# Substitutions in a nanobody against a KTSC domain-containing protein

The target is a KTSC domain-containing protein from Lactobacillales, possibly a single domain of it.

Target sequence: MIYYFHDGIMDKVEYDPSSLDMVITFASGSKIKLLYVLTDTFYQLTNSPNPYDYFETIILEDPRIGRG

Starting nanobody, numbered sequentially along the chain: QVQLQESGGGLVQAGGSLRLSCAASGRTSSINAIGWFRQAPGKEREFVATINWFSGSTYYTDSVKGRFTISRDNAKNTVYLQMNSLKPDDTAVYYCAARVGGGGVRTEPEEYDYWGQGTQVTVSS

This is the structural model for those sequences.
């Protein structure tokens, strides 16, 4: 699954619901790989009115989400 | 798990410029932000500047705004501090530090997890 952002901070998110792997690419060119990401989290991120804020305050603070 | 090495310090006359580098190695995929701090003799370590690893947004202490620029090389795990219009009050050991947890702007040394050994900057009048 792939979703393109238009907020000027985030570029795209690629998510595999079978592996639970998520890769976020930022407009800066930085990437982060996240592990054990539930499908609901992908929908919360992509439906968020402020996706970067959701990433920074929810995803980065979630102890169950791993870094690749 | 993250190692940081500063370089670029030295002796410079007031009004001059220096560029500091902070090379990150080890588990750099865990970094959320890099900050620069400084410590003058007999003083506490104070915040200088920080850059967000993802958004690239920057934040500076008031005394260096307009003179110092923090940046990151997109192709490298290296952060720079360009210091222009240097003053004798800028004399200090400069440290880079990495934060691996949480988000937002953090200006307290206790909020940073890994530290370099420091590089001396001396500004003569």
């Amino acid at each position: 699954m792939i979703y393109y952002f238009h907020d000027g901070i985030m570029d795209k998110v690629e998510y595999d619901p079978s592996s639970l792997d998520m890769v976020i690419t930022f407009a800066s060119g930085s990437k982060i790989k996240l592990l054990y990401v539930l499908t609901d989290t992908f929908y919360q991120l992509t439906n968020s009115p402020n996706p970067y804020d959701y990433f920074e305050t929810i995803i980065l603070e979630d102890p169950r989400i791993g870094r690749g | 798990q993250v190692q940081l090495q500063e370089s670029g310090g030295g002796l410079v006359q007031a009004g001059g410029s220096l560029r500091l580098s902070c090379a990150a190695s080890g588990r750099t995929s865990s970094i959320n932000a890099i900050g620069w701090f400084r410590q003058a003799p007999g003083k506490e370590r104070e915040f200088v500047a920080t850059i967000n690893w993802f958004s690239g947004s920057t934040y500076y202490t008031d005394s260096v705004k307009g003179r110092f620029t923090i940046s990151r090389d997109n192709a490298k795990n290296t952060v720079y501090l360009q210091m222009n219009s240097l003053k004798p009050d800028d004399t200090a050991v400069y440290y880079c530090a990495a934060r691996v947890g949480g988000g937002g702007v953090r200006t307290e040394p206790e909020e940073y997890d890994y530290w370099g050994q420091g590089t001396q900057v001396t500004v003569s009048s």

Every structure and outcome described here was computed, and none was measured.

Round 1. The starting design, which served as the first baseline, received N32→L/F54→W. N32 in CDR1 had hydrogen-bonded to target R67. F54 in CDR2 had packed against target F26, I32, F55 and L60, with a backbone hydrogen bond to target S28. The double substitution severely compromised predicted affinity. No reliable bound structure emerged. Leucine cannot make the side-chain hydrogen bond, and tryptophan may have been too large for the hydrophobic patch, but either could have been responsible.

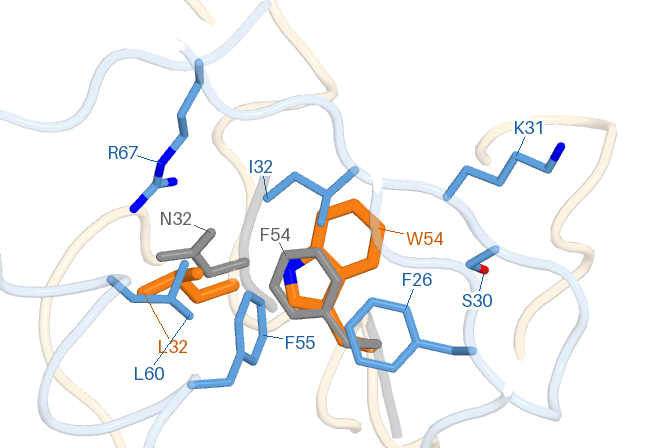
N32→L/F54→W near target F26, I32, F55, L60 and R67, with old side chains in gray, new ones in orange and target residues in blue. These views use one predicted model apiece and draw its polar contacts as dashes; the description keeps to bonds found in a majority of the models.

Round 2. R27→Y/N32→F altered CDR1, where R27 had grazed target R67 and N32 had hydrogen-bonded to it. These substitutions disfavored binding in the model, and the variant could not be placed with confidence. A second nonpolar replacement for N32 suggested that its hydrogen bond mattered, although it again came with another change.

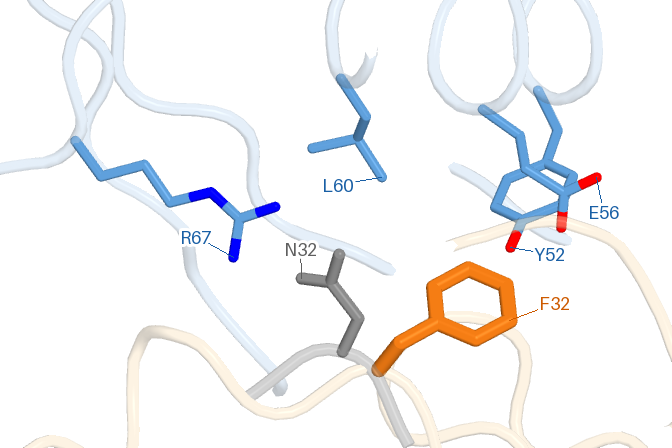
N32→F near target Y52, E56, L60 and R67.

Round 3. N52→S/W53→Q altered CDR2. N52 had hydrogen-bonded to target Y52 and E56, and the backbone of W53 to target S30. The pair strengthened predicted binding and entered the baseline. Q53 kept the backbone bond, while S52 only brushed target Y52. These sparser contacts did not explain the gain. Smaller side chains may have let the loop settle more comfortably, but neither substitution was tested alone.

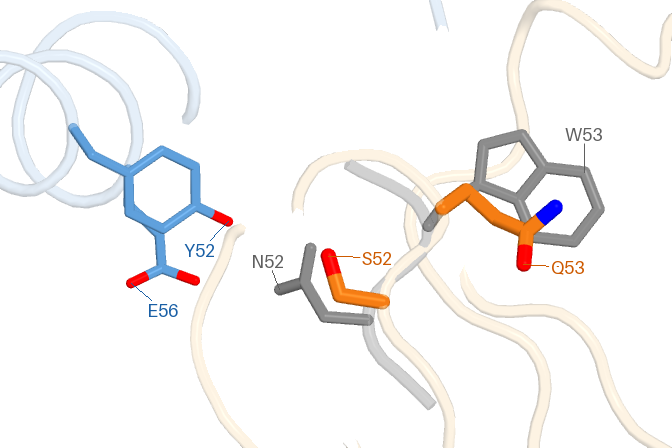
N52→S/W53→Q with target Y52 and E56.

Round 4. S30→Y/G103→S changed residues that had both made backbone hydrogen bonds: binder S30 in CDR1 to target R67, and G103 in CDR3 to target E61. The resulting binder was predicted to grip the target less firmly than the baseline. Y30 made only glancing contact with target R67 and G68. S103 kept the backbone bond, packed against target E56, and added hydrogen bonds to E61 and the E56 backbone. Extra contacts need not make a better design, and here they may have come at the cost of loop strain.

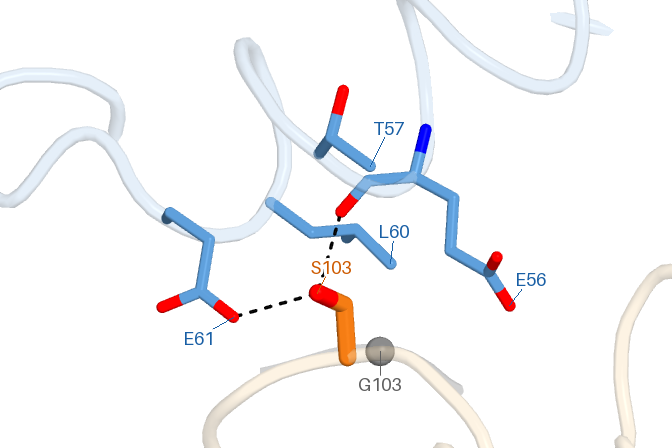
G103→S beside target E56, T57, L60 and E61.

Round 5. S30→Y was tried alone, again replacing the serine whose backbone bonded to target R67. The substitution largely spared predicted affinity, and the baseline stayed as it was. Y30 packed against R67, apparently trading the hydrogen bond for a contact of similar worth. This pointed to G103→S as the likely liability in round 4.

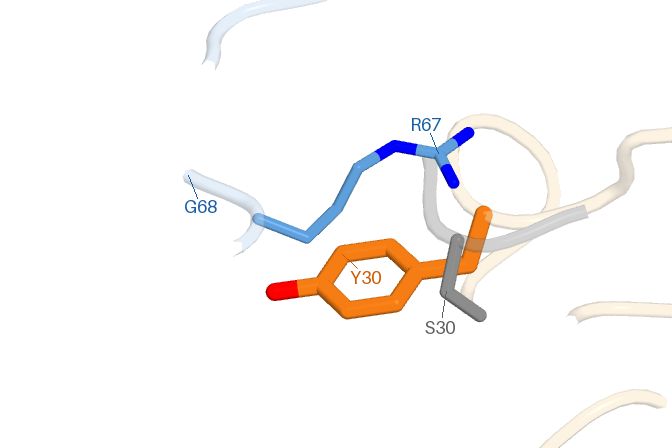
S30→Y beside target R67 and G68.

Round 6. S29→D/S30→Y replaced neighboring CDR1 serines, each of which had a backbone hydrogen bond to target R67. The combination favored binding in the model and was carried forward. D29 kept its backbone bond, while Y30 packed against R67 and hydrogen-bonded to that residue's backbone. Since the tyrosine alone had been neutral, the gain probably came from the aspartate or from the two together. A negative charge should suit the neighborhood of an arginine, though no salt bridge appeared.

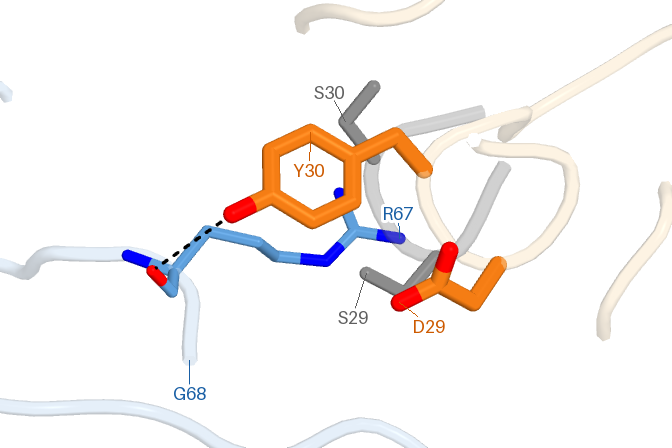
S29→D/S30→Y beside target R67 and G68.

Round 7. G102→R/G103→F altered CDR3, where G102 had lightly touched target L60 and E61 and the G103 backbone had bonded to E61. The pair greatly weakened predicted binding, leaving no trustworthy model of the complex. Glycine lets a backbone turn sharply and approach a surface closely, and large side chains probably prevented that here.

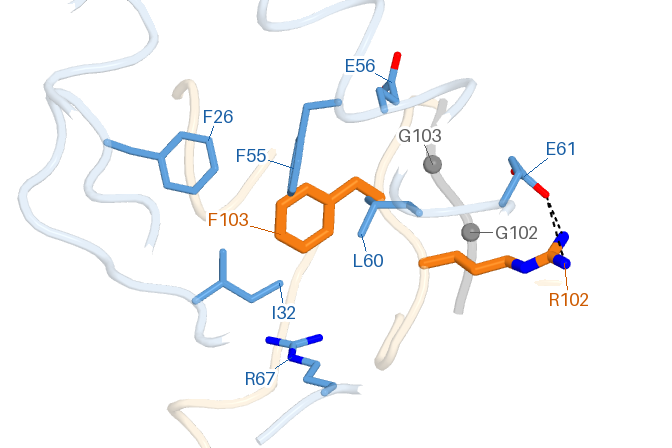
G102→R/G103→F near target F55, E56, L60 and E61.

Round 8. F54→G/S55→R altered CDR2. F54 had been nestled among target F26, I32, Y52, F55 and L60, with a backbone bond to target S28, and S55 had rested against target Y52. The variant was predicted to grip far less firmly than the baseline, and its position on the target was uncertain. Glycine removed the ring from the main hydrophobic contact, and arginine may have crowded the site beside it.

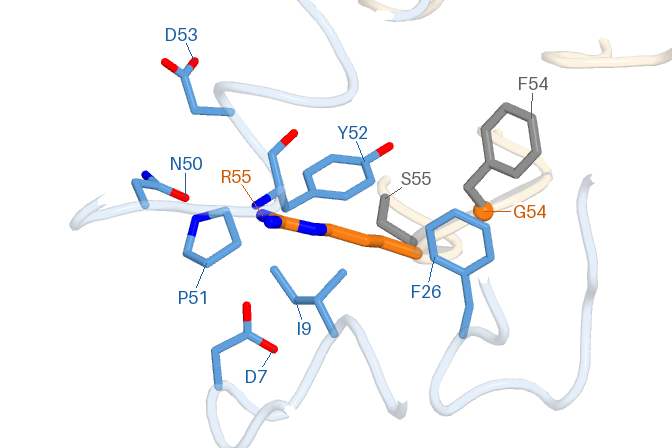
F54→G/S55→R laid onto the baseline pose, near target I9, F26, Y52 and D53.

Round 9. Y30→K/R106→N replaced the CDR1 tyrosine that packed against and hydrogen-bonded to target R67, and the CDR3 arginine that formed a salt bridge with target E61. The substitutions sharply compromised predicted affinity, and no dependable complex was obtained. Both were electrostatically unpromising: lysine put a positive charge near R67, and asparagine removed one from beside E61. Their separate costs remained unknown.

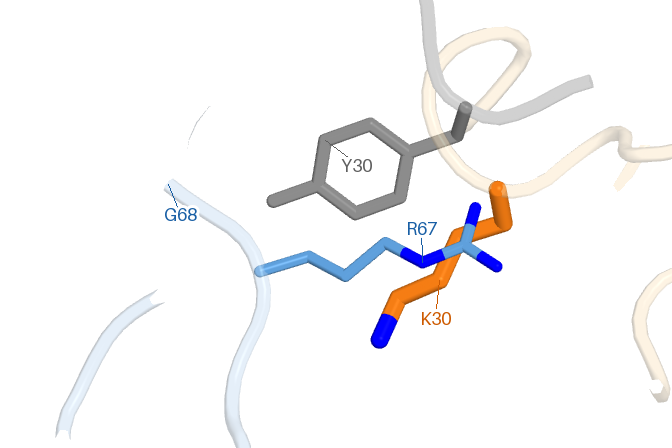
Y30→K beside target R67 and G68.

Round 10. V105→P changed a CDR3 residue with no persistent target contact. It strongly disfavored binding in the model, which found no convincing bound arrangement. Proline restricts the backbone and lacks an amide hydrogen, so it may have distorted the loop between G104, which bonded to target E56, and R106.

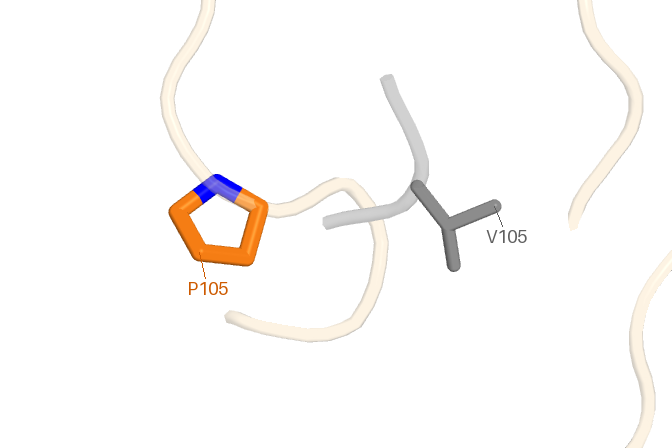
V105→P laid onto the baseline pose, with no target residue close enough to draw.

Round 11. E111→D shortened another CDR3 residue that had no lasting contact with the target. It left predicted binding essentially unchanged and was not kept. D111 also stayed clear of the target, and preserving the charge probably disturbed little.

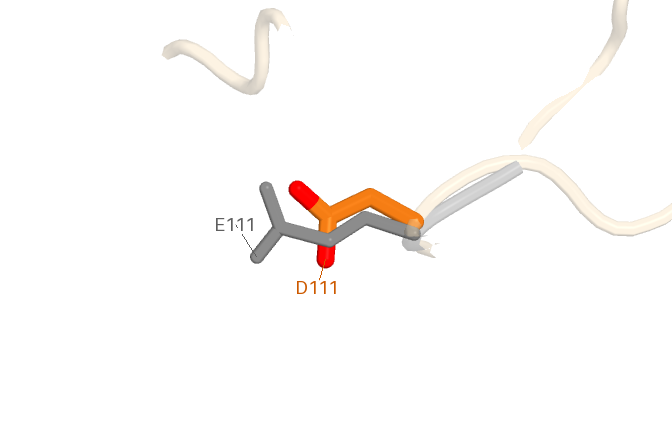
E111→D, with no target residue close enough to draw.

Round 12. F54→I/S55→M replaced the ring in the target's hydrophobic patch and the serine against target Y52. This yielded a binder expected to hold the target much less firmly than the baseline, with no reliable pose. Hydrophobicity alone was apparently insufficient. Branched isoleucine may have fitted poorly where a flat ring had been, or methionine may have needed too much room.

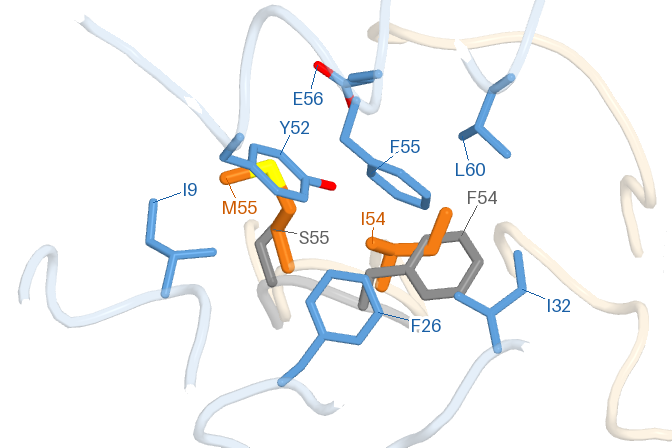
F54→I/S55→M laid onto the baseline pose, near target F26, I32, Y52, F55 and L60.

Round 13. F54→H/G102→I changed the same buried phenylalanine along with the glycine that skimmed target L60 and E61. Predicted affinity was badly compromised, and the complex could not be modelled confidently. Histidine keeps a ring but is smaller and more polar, which may not suit the patch. Isoleucine could equally have obstructed CDR3.

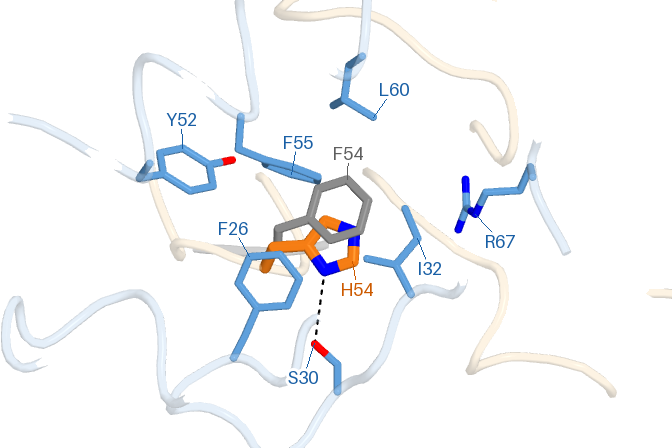
F54→H near target F26, I32, Y52, F55 and L60.

Round 14. F54→L/G103→S combined another change at the hydrophobic patch with replacement of the glycine bonded to target E61. The pair heavily disfavored computed binding and gave no credible bound structure. The loss exceeded that in round 4, which also included G103→S, hinting that leucine was a poor stand-in for the ring. The baselines differed, however, so the comparison was loose.

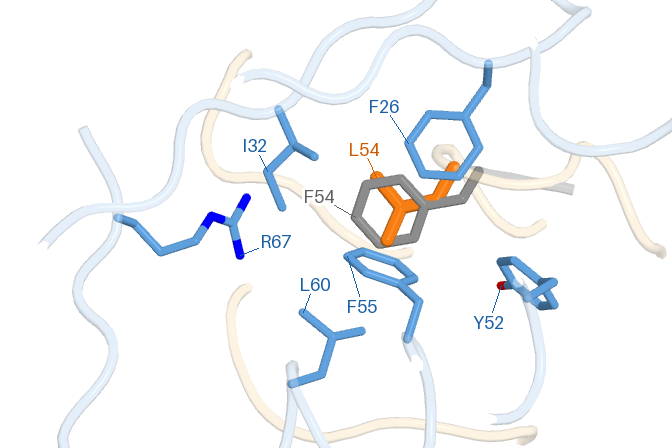
F54→L near target F26, I32, Y52, F55 and L60.

Round 15. G102→Y was made alone, at the glycine lying lightly against target L60 and E61. It weakened predicted binding drastically, and no pose could be trusted. A bulky residue here was therefore enough to cause a large loss, probably through crowding or an altered loop shape. The G102 substitutions in rounds 7 and 13 might likewise have accounted for those results on their own.

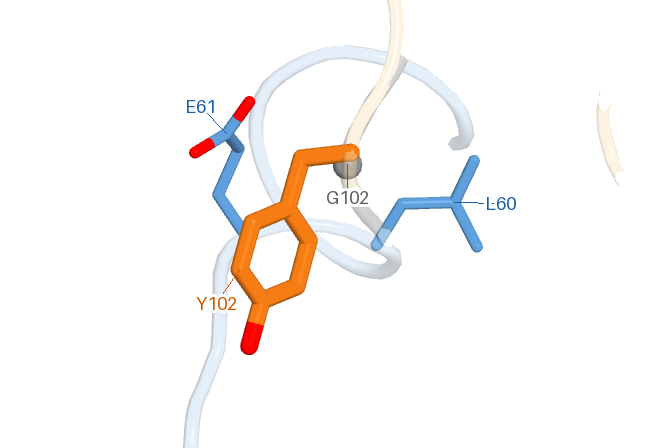
G102→Y beside target L60 and E61.

Round 16. V100→Y enlarged a CDR3 residue that had only just reached target R67. The variant was predicted to grip less firmly than the baseline. Y100 made the same marginal contact, so the interface offered no clear explanation.

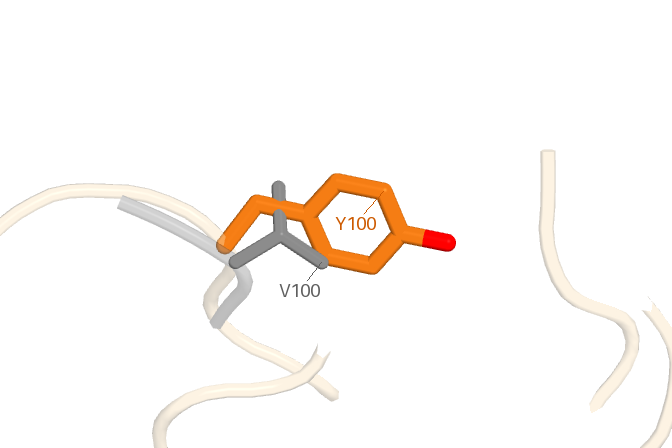
V100→Y, with no target residue close enough to draw.

Round 17. S55→N changed only the CDR2 serine packed against target Y52. The substitution greatly compromised predicted affinity, leaving the binding mode unresolved. Asparagine is polar like serine but larger, so this result, with those for arginine and methionine, suggested a tight space. It also meant that the losses in rounds 8 and 12 could not be assigned to F54 alone.

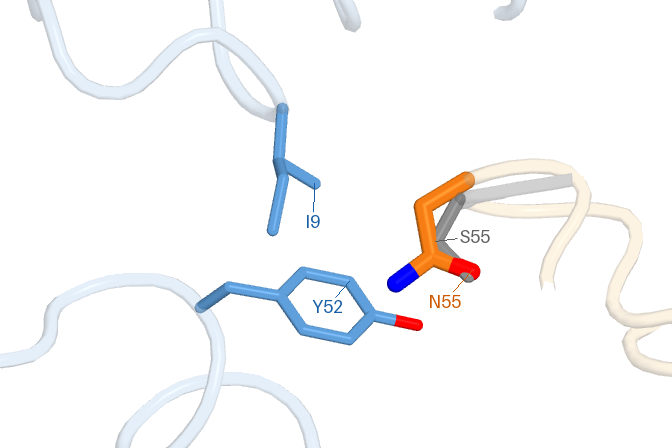
S55→N laid onto the baseline pose, near target I9 and Y52.

Round 18. G101→R replaced a CDR3 glycine that made no steady contact with the target. It favored binding in the model and joined the baseline. R101 made no steady contact either, but Y30 gained a backbone hydrogen bond to target R67. The benefit may have been indirect, through loop shape or a general attraction to the acidic target.

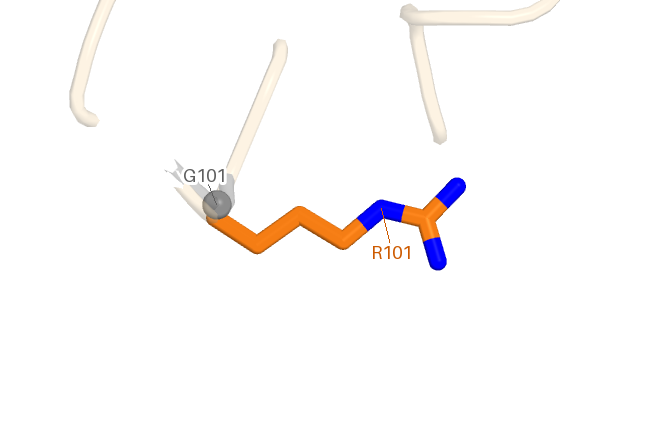
G101→R, with no target residue close enough to draw.

The best design carried S29→D/S30→Y/N52→S/W53→Q/G101→R. It was predicted to bind far better than the starting design, with a confidently modelled interface.

Final sequence: QVQLQESGGGLVQAGGSLRLSCAASGRTDYINAIGWFRQAPGKEREFVATISQFSGSTYYTDSVKGRFTISRDNAKNTVYLQMNSLKPDDTAVYYCAARVRGGGVRTEPEEYDYWGQGTQVTVSS

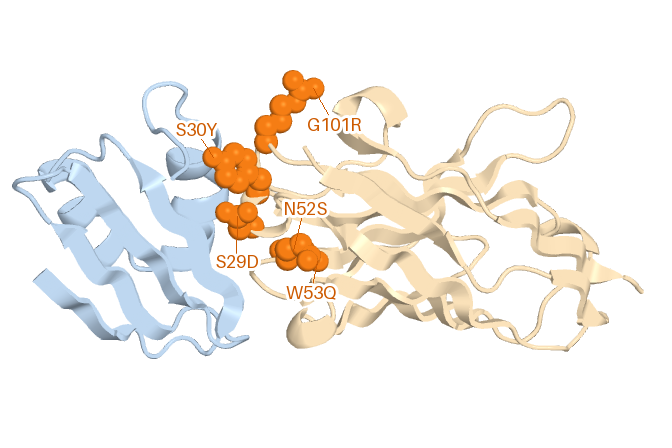
The final complex, with the target in pale blue, the binder in pale orange and side chains that differ from the start as orange spheres.

The predictions favored a binder that engaged this target with all three loops. In CDR2, they favored F54 against the hydrophobic patch of target F26, I32, Y52, F55 and L60. Every variant replacing it fared much worse, although each carried a second substitution. Around it, small serines at binder positions 52 and 55 met target Y52, the Q53 backbone bonded to target S30, and framework R72 bonded to target S28.

In CDR1, the preferred arrangement surrounded target R67 with acidic D29, aromatic Y30 and the hydrogen-bonding amide of N32. In CDR3, it kept glycines at 102 to 104, with the G103 and G104 backbones bonded to target E61 and E56, and paired positive R106 with E61. Arginine was also favored at 101, outside the direct interface.

The predictions argued most clearly against bulk at binder position 102, a larger residue at 55, proline at 105 and tyrosine at 100. Paired substitutions also cautioned against any side chain at 103, nonpolar residues at 32, a positive charge at 30 and loss of the charge at 106.